# Interface chemistry of an antibody Fv against a bacterial DUF1905 protein

The target is a bacterial DUF1905 domain-containing protein, possibly a single domain of it: VLKMPQVVCSVGEIFPGMHCLWVPDETVNSFGKQKRVIATAAKLQWHCAFNKSKTHGYYIYLNKEKFKELNLKNGSKIKIDFKADTTDLQ

The starting antibody Fv is: VH: QVQLQQSDAELVKPGASVKISCKASGYSFSNDANHWVKQKPEQGLEWIGYIVLFYGVIKYNEKFKGKATLTADKSSSTAYMQLNSLTSEDSAVYFCKMRYDEYWGQGTTLTVSS VL: DIVMTQSQKFMSTSLGNRVSVTCKASQNIRNNVAWFQQKPGQSPKTLIYSANKRASGVPDRFTGSGSGTDFTLTINNVQSEDLAEYFCQQSYSLPETFGGGTKLEIK

Computed backbone of the complex, before any changes:
Amino acid sequence: VLKMPQVVCSVGEIFPGMHCLWVPDETVNSFGKQKRVIATAAKLQWHCAFNKSKTHGYYIYLNKEKFKELNLKNGSKIKIDFKADTTDLQ
Amino acid sequence: QVQLQQSDAELVKPGASVKISCKASGYSFSNDANHWVKQKPEQGLEWIGYIVLFYGVIKYNEKFKGKATLTADKSSSTAYMQLNSLTSEDSAVYFCKMRYDEYWGQGTTLTVSS
Amino acid sequence: DIVMTQSQKFMSTSLGNRVSVTCKASQNIRNNVAWFQQKPGQSPKTLIYSANKRASGVPDRFTGSGSGTDFTLTINNVQSEDLAEYFCQQSYSLPETFGGGTKLEIK
């Protein structure tokens, strides 16, 4: 079985007007050096990357479309499945 | 160790455009927000907008939409702000900054005069 | 837009004294406040972020306090190099906005 337990992420803004999901450090650390991931929430799946904020924890960016499709509000919590994204990028 | 080096002072005529640069050294800036701030003598600071190149995010203060255009070039680690249709009200010192509470450029003075 | 009000434009004090610079937000912004110091002819420099956290290299005689709408920058044991203008800024919502500034003079 390859399915991992879902990770609870909080919804926030890395910068005003720029939505993100805050990802627990232990989740990011479990991926080692692999920063590119595929996120799944409800039926939505997308490519993204873990990034470290200088004054906050790790996050992934959410564009306006995903924010709306997932019916999120700042401060909400959402369960996310992450898996490594091994697709080649150029 | 991060340095933000802005382009030199500009003296221009009304109606012209200028493009101010802000070169980052000491890190990759494409994931960070590059902010622009206007300061007129004896007046406060005004936030113009920010750009995050990696995500293609650009946010403007409504007061500066149409006046300012923010761009960036990853290969040179340089952010740019173009100011159009200049008037004397645009005469000011313009600052770039990364992560609005840590790194500031030295400022670029713009003088718009007949 | 969130208005940041610094009601004192000028403050005067003596070396060694304690001075407090205040900033009021027009709505609750939690702890999303930074304080900057700007000396004549220079770029602003960050003193405090997140209302009460000192930026790297800032002496501990600078402290920030407050949350919600009322924020204070306190300078203990004022030194001659503290002659500057001090600004607050909110980063809670767009557009980001600054207070009008408080010029500190030292007698």

The site comprises strand residues Ile14, Phe15, Met18, Ala49, Asn51, Ser53, His56, Tyr59 and Tyr61, and loop residues Pro16, Gly17, Lys54 and Thr55. Target residues have no prefix, while H: and L: mark the binder's heavy and light chains, each numbered sequentially rather than by an antibody scheme.

Every structure and binding outcome here comes from computation, not experiment. Each variant is built on and compared with the template, the best design up to that point.

## CDR-H2 and the surface around Phe15

For the variant with H:p.Val57Glu and H:p.Tyr100Phe, binding probably deteriorates sharply. In the template, H:Val57 of CDR-H2 rests against Met18 and Tyr61, while H:Tyr100 of CDR-H3 has no consistent contact. The variant yields no reliable bound structure. Placing a charge against a largely nonpolar patch is the likelier problem, although the swaps are not separated.

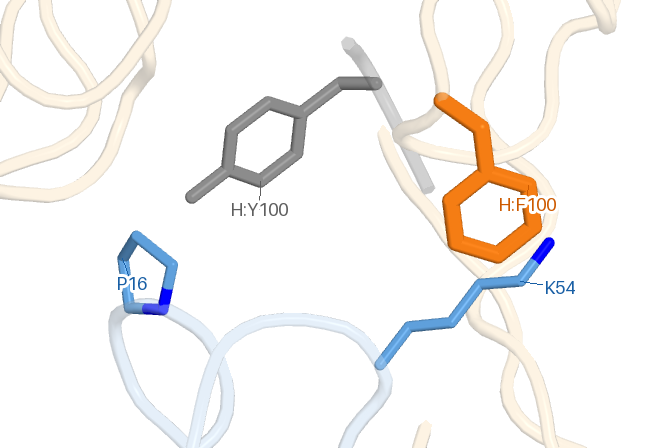
H:p.Tyr100Phe is overlaid on the template's pose with Pro16 and Lys54, the old side chain in gray, the new in orange and target residues in blue. Throughout, dashed lines are the polar contacts of just the one model drawn; a bond that most other predictions lack is treated as absent in the text.

Relative to the template, H:p.Val57Ser with L:p.Ser91Thr is predicted to weaken the association greatly. No dependable pose emerges. L:Ser91 in CDR-L3 only grazes Pro16, whereas a small, polar serine at H:57 would give up valine's hydrophobic cover of Met18 and Tyr61. Both results suggest that this patch needs a nonpolar partner.

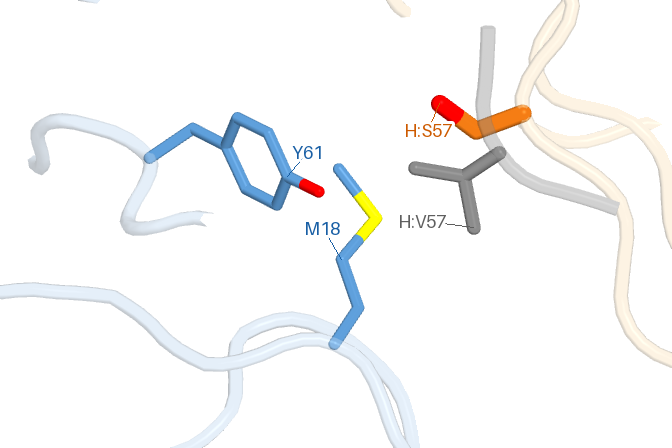
H:p.Val57Ser is overlaid on the template's pose with Met18 and Tyr61.

Carrying H:p.Ala33Tyr and L:p.Ser93Asn, the binder is expected to bind far worse than the template. H:Ala33 in CDR-H1 sits against Phe15, and L:Ser93 in CDR-L3 brushes Pro16. The variant cannot be placed with confidence. Where a methyl group already reaches Phe15, a tyrosine ring may simply not fit.

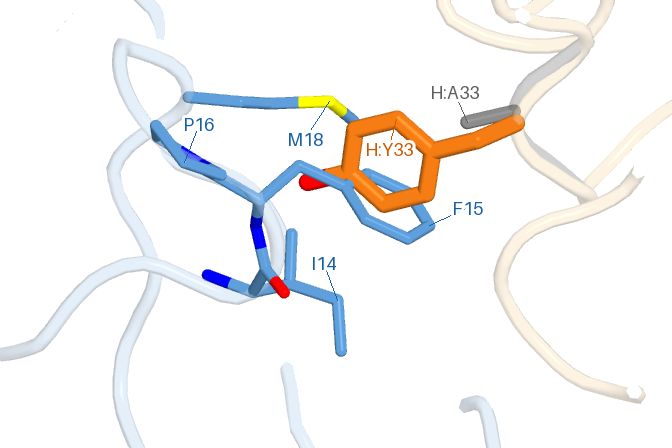
H:p.Ala33Tyr is overlaid on the template's pose with Ile14, Phe15, Pro16 and Met18.

Applied to the template, H:p.Tyr50Val with L:p.Leu94Phe strongly disfavors predicted binding. H:Tyr50 in CDR-H2 lies against Phe15 and hydrogen-bonds to the Pro16 backbone, and L:Leu94 in CDR-L3 also contacts Pro16. Valine has neither the ring nor the hydroxyl, and phenylalanine adds bulk beside the same proline. Either could explain why no convincing pose remains.

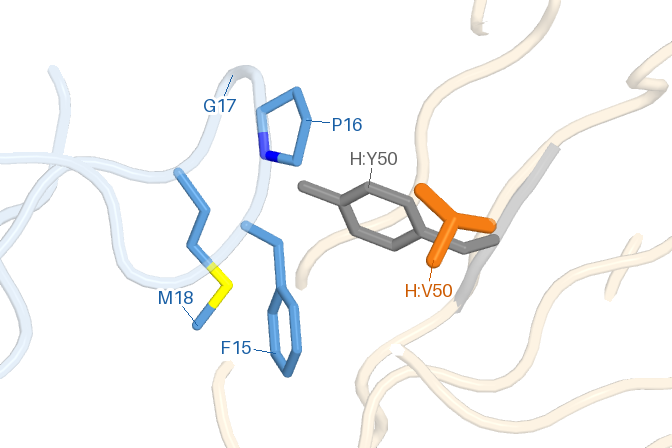
H:p.Tyr50Val is overlaid on the template's pose with Phe15, Pro16, Gly17 and Met18.

For the variant with H:p.Ala33Leu and H:p.Lys59Arg, binding probably falls steeply. H:Lys59 in CDR-H2 lies along Gly17 and hydrogen-bonds to its backbone. Arginine keeps the charge but changes the donor geometry, while leucine again enlarges the side chain facing Phe15. The binding mode becomes uncertain, and the starting design remains the template.

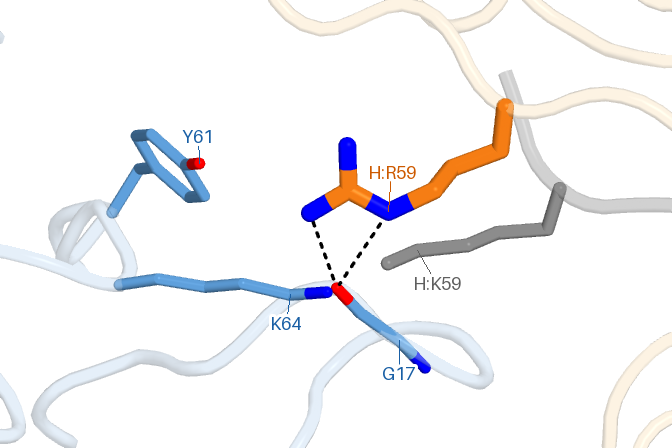
H:p.Lys59Arg is shown with Gly17, Tyr61 and Lys64.

## CDR-H3 and the Ser53–Thr55 segment

Relative to the template, H:p.Tyr100Glu with H:p.Asp101Pro is predicted to strengthen the association. Neither original residue holds a consistent contact. H:Glu100 now hydrogen-bonds to Ser53, Thr55 and the Lys54 backbone, and it nestles against Ser53 and Lys54. H:Pro101 touches Lys54 only lightly. A carboxylate suits this cluster of hydroxyl and backbone donors, and proline may stiffen the loop, but this variant cannot apportion the credit. Both swaps enter the template.

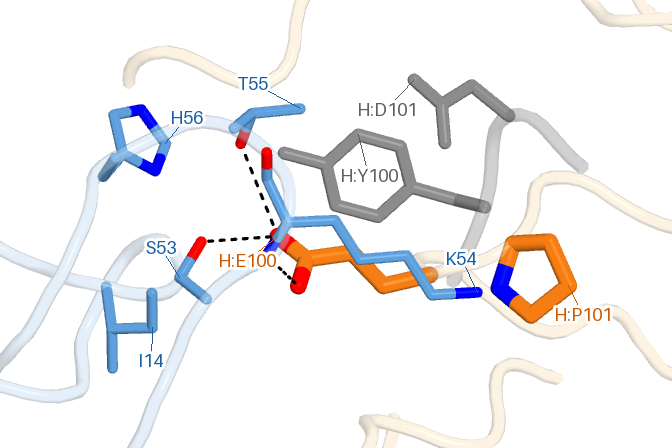
H:p.Tyr100Glu and H:p.Asp101Pro are shown with Ile14, Ser53, Lys54, Thr55 and His56, the earlier binder overlaid on the new pose.

Carrying H:p.Glu100Tyr, the binder is expected to bind worse than the template. The restored tyrosine leans on Phe15, Lys54 and Thr55 but makes none of glutamate's hydrogen bonds. Elsewhere, H:Tyr55 gains a hydrogen bond to Tyr59, while packing is lost between H:Arg99 and Phe15, L:Tyr49 and Thr55, and L:Glu96 and Pro16. Because H:Pro101 stays in place, this swap shows that glutamate itself contributes, probably through its polar bonds.

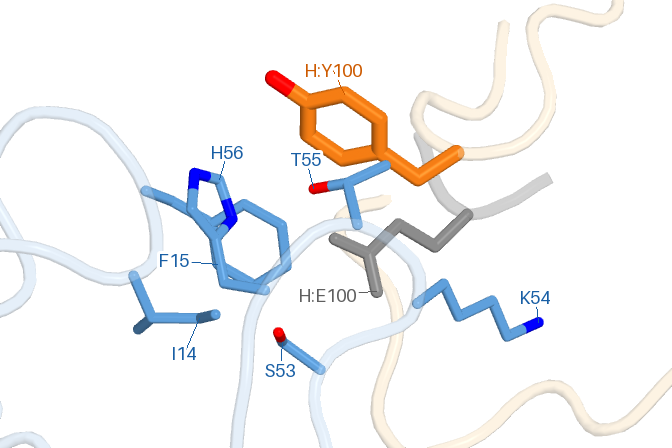
H:p.Glu100Tyr is shown with Ile14, Phe15, Ser53, Lys54, Thr55 and His56.

## The loops facing Phe15, Pro16 and Lys54

Applied to the template, H:p.Ala33Val with L:p.Ser93Arg disfavors predicted binding. H:Val33 still meets Phe15, and L:Arg93 skims Pro16 as serine did, so the contacts do not explain the loss. It is milder than with tyrosine or leucine at H:33, which would fit a tight space, although the accompanying swaps and the template differ.

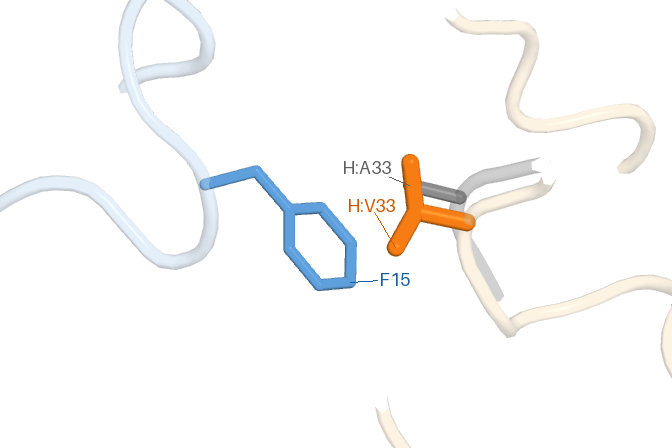
H:p.Ala33Val is shown with Phe15.

For the variant with H:p.Ala33Met and H:p.Glu100Trp, binding probably deteriorates severely. No trustworthy complex is obtained. Methionine may crowd Phe15 despite its flexibility, and tryptophan cannot accept the hydrogen bonds that glutamate takes from the Ser53–Thr55 segment. Both changes could contribute.

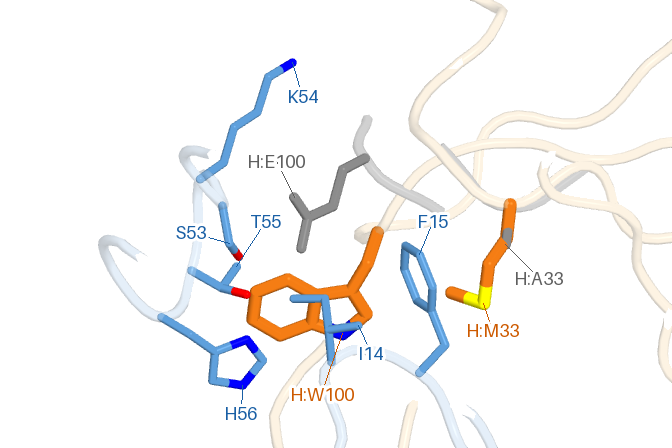
H:p.Glu100Trp and H:p.Ala33Met are overlaid on the template's pose with Ile14, Phe15, Ser53, Lys54, Thr55 and His56.

Relative to the template, H:p.Tyr50Leu with L:p.Ser91Leu is predicted to weaken the association substantially. The pose is again unresolved. Leucine at H:50 keeps hydrophobic character for Phe15, but its side chain cannot bond to the Pro16 backbone. The larger residue at L:91, where serine scarcely reaches Pro16, may also disturb the fit.

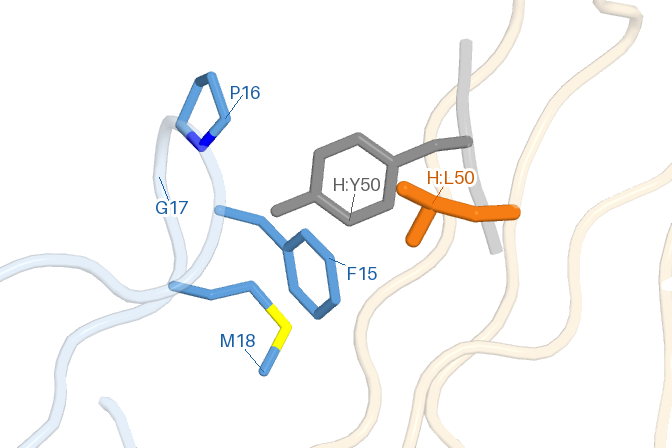
H:p.Tyr50Leu is shown with Phe15, Pro16, Gly17 and Met18.

Carrying H:p.Glu100Pro, the binder is expected to bind less well than the template. Proline makes only glancing contact with Lys54 and Thr55, and the hydrogen bonds from this position disappear. A compact ring thus loses ground, as the larger tyrosine does, which points to the missing carboxylate more than to size.

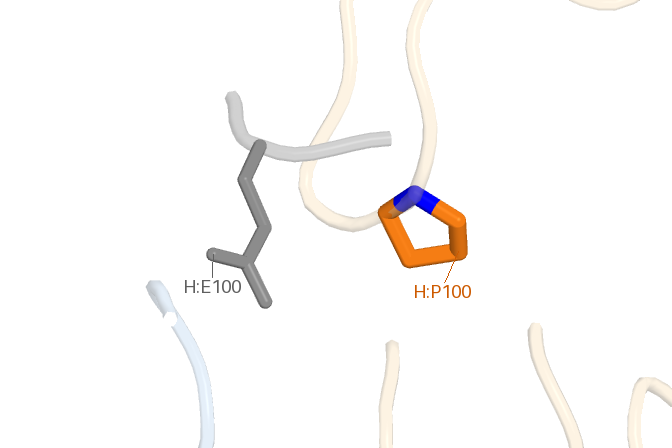
H:p.Glu100Pro is shown with the earlier binder overlaid on the new pose, and no target residue is near enough to be drawn.

## CDR-H2 and its neighboring loops

Applied to the template, H:p.Phe54Lys favors predicted binding. The phenylalanine in CDR-H2 has no lasting contact, whereas H:Lys54 hydrogen-bonds to Asn51. A long, flexible donor suits the asparagine's amide oxygen, and the new bond probably accounts for the gain. H:Glu100 stops packing against the target's Lys54, but the balance is favorable and the swap joins the template.

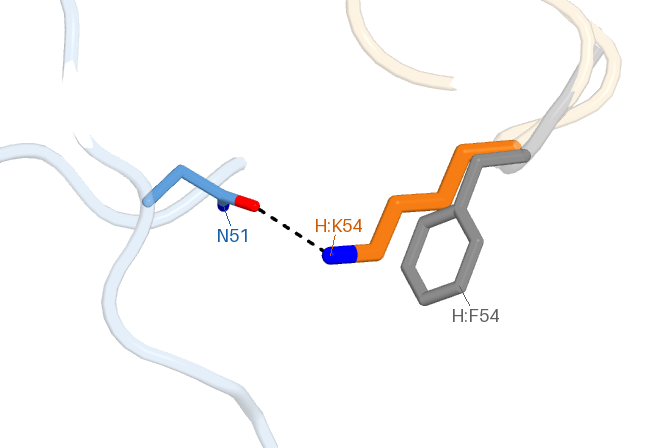
H:p.Phe54Lys is shown with Asn51.

For the variant with H:p.Asp32Ser and H:p.Val52Ala, binding probably drops sharply. H:Asp32 in CDR-H1 is at the margin of Phe15, while H:Val52 in CDR-H2 fits against both Phe15 and Met18. No credible pose is found. Removing two methyl groups could leave a gap between these hydrophobic residues.

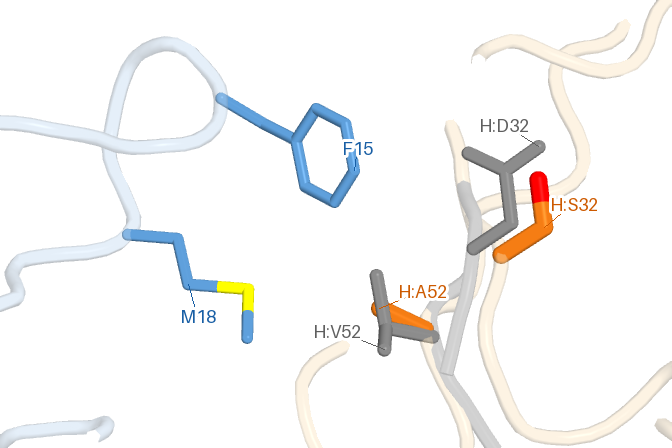
H:p.Val52Ala and H:p.Asp32Ser are overlaid on the template's pose with Phe15 and Met18.

Relative to the template, H:p.Asp32Ser with L:p.Ser93Lys is predicted to weaken the association. H:Ser32 loses the faint contact with Phe15, and L:Lys93 remains at the edge of Pro16. These small changes do not clearly explain the decline. However, the pose survives with H:Ser32, which implicates H:p.Val52Ala in the previous, larger loss.

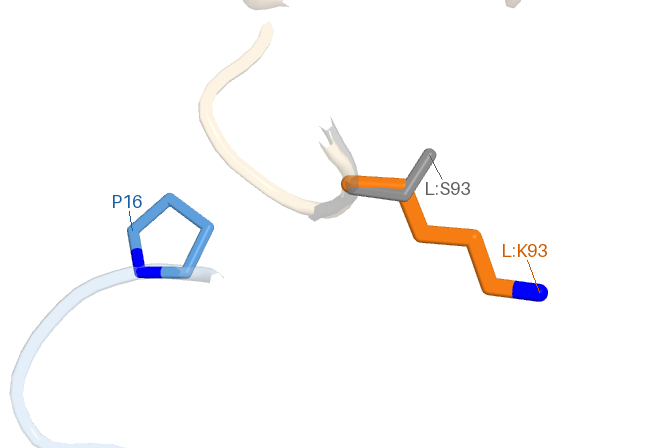
L:p.Ser93Lys is shown with Pro16.

Carrying H:p.Tyr50Trp and H:p.Glu100Thr, the binder is expected to bind much worse than the template. Its placement on the target is unreliable. Tryptophan keeps an aromatic face for Phe15 but is bulkier and lacks the hydroxyl that reaches Pro16. Threonine is polar, yet probably too short to bridge Ser53 and Thr55 as glutamate does. Neither swap is retained.

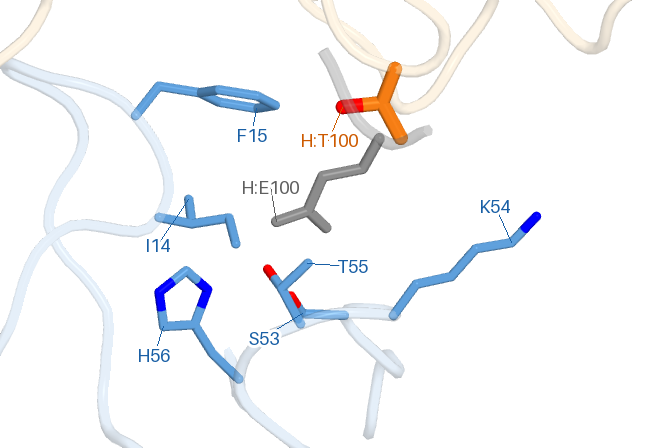
H:p.Glu100Thr is shown with Ile14, Phe15, Ser53, Lys54, Thr55 and His56.

## The resulting interface

The best design carries H:p.Phe54Lys, H:p.Tyr100Glu and H:p.Asp101Pro: VH: QVQLQQSDAELVKPGASVKISCKASGYSFSNDANHWVKQKPEQGLEWIGYIVLKYGVIKYNEKFKGKATLTADKSSSTAYMQLNSLTSEDSAVYFCKMREPEYWGQGTTLTVSS VL: DIVMTQSQKFMSTSLGNRVSVTCKASQNIRNNVAWFQQKPGQSPKTLIYSANKRASGVPDRFTGSGSGTDFTLTINNVQSEDLAEYFCQQSYSLPETFGGGTKLEIK

It is predicted to bind far better than the starting design, with moderate confidence in the modelled interface.

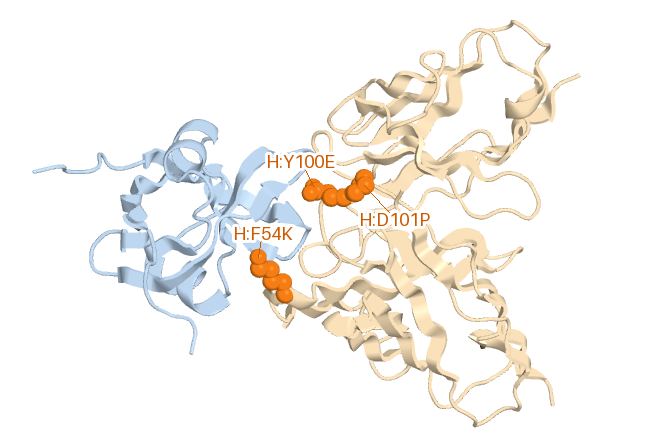
The whole final complex is shown with the target in pale blue, the binder in pale orange and the side chains that differ from the start as orange spheres.

## What the target wants from a binder

The predictions favor a closely fitted hydrophobic center. Phe15 is met by a small H:Ala33, an aromatic H:Tyr50, H:Val52 and H:Arg99. Met18 is covered by H:Val52, H:Tyr55 and H:Val57, with the last two also contacting Tyr61. L:Leu94 and L:Glu96 flank Pro16, while H:Tyr50 and H:Lys59 supply hydrogen bonds to the backbone of Pro16 and Gly17.

Around this center, they favor polar side chains long enough to reach a partner. Glutamate at H:100 bonds to Ser53 and Thr55, and lysine at H:54 joins H:Tyr55 in bonding to Asn51. Single swaps support both choices. H:Pro101 rests against the target's Lys54, although its own contribution is not isolated.

The predictions argue against replacing H:Glu100, enlarging H:Ala33, shrinking H:Val52, putting a polar residue at H:57, or exchanging H:Tyr50 for an aliphatic or bulkier side chain. Apart from H:100, these cautions rest on paired swaps and are correspondingly less certain.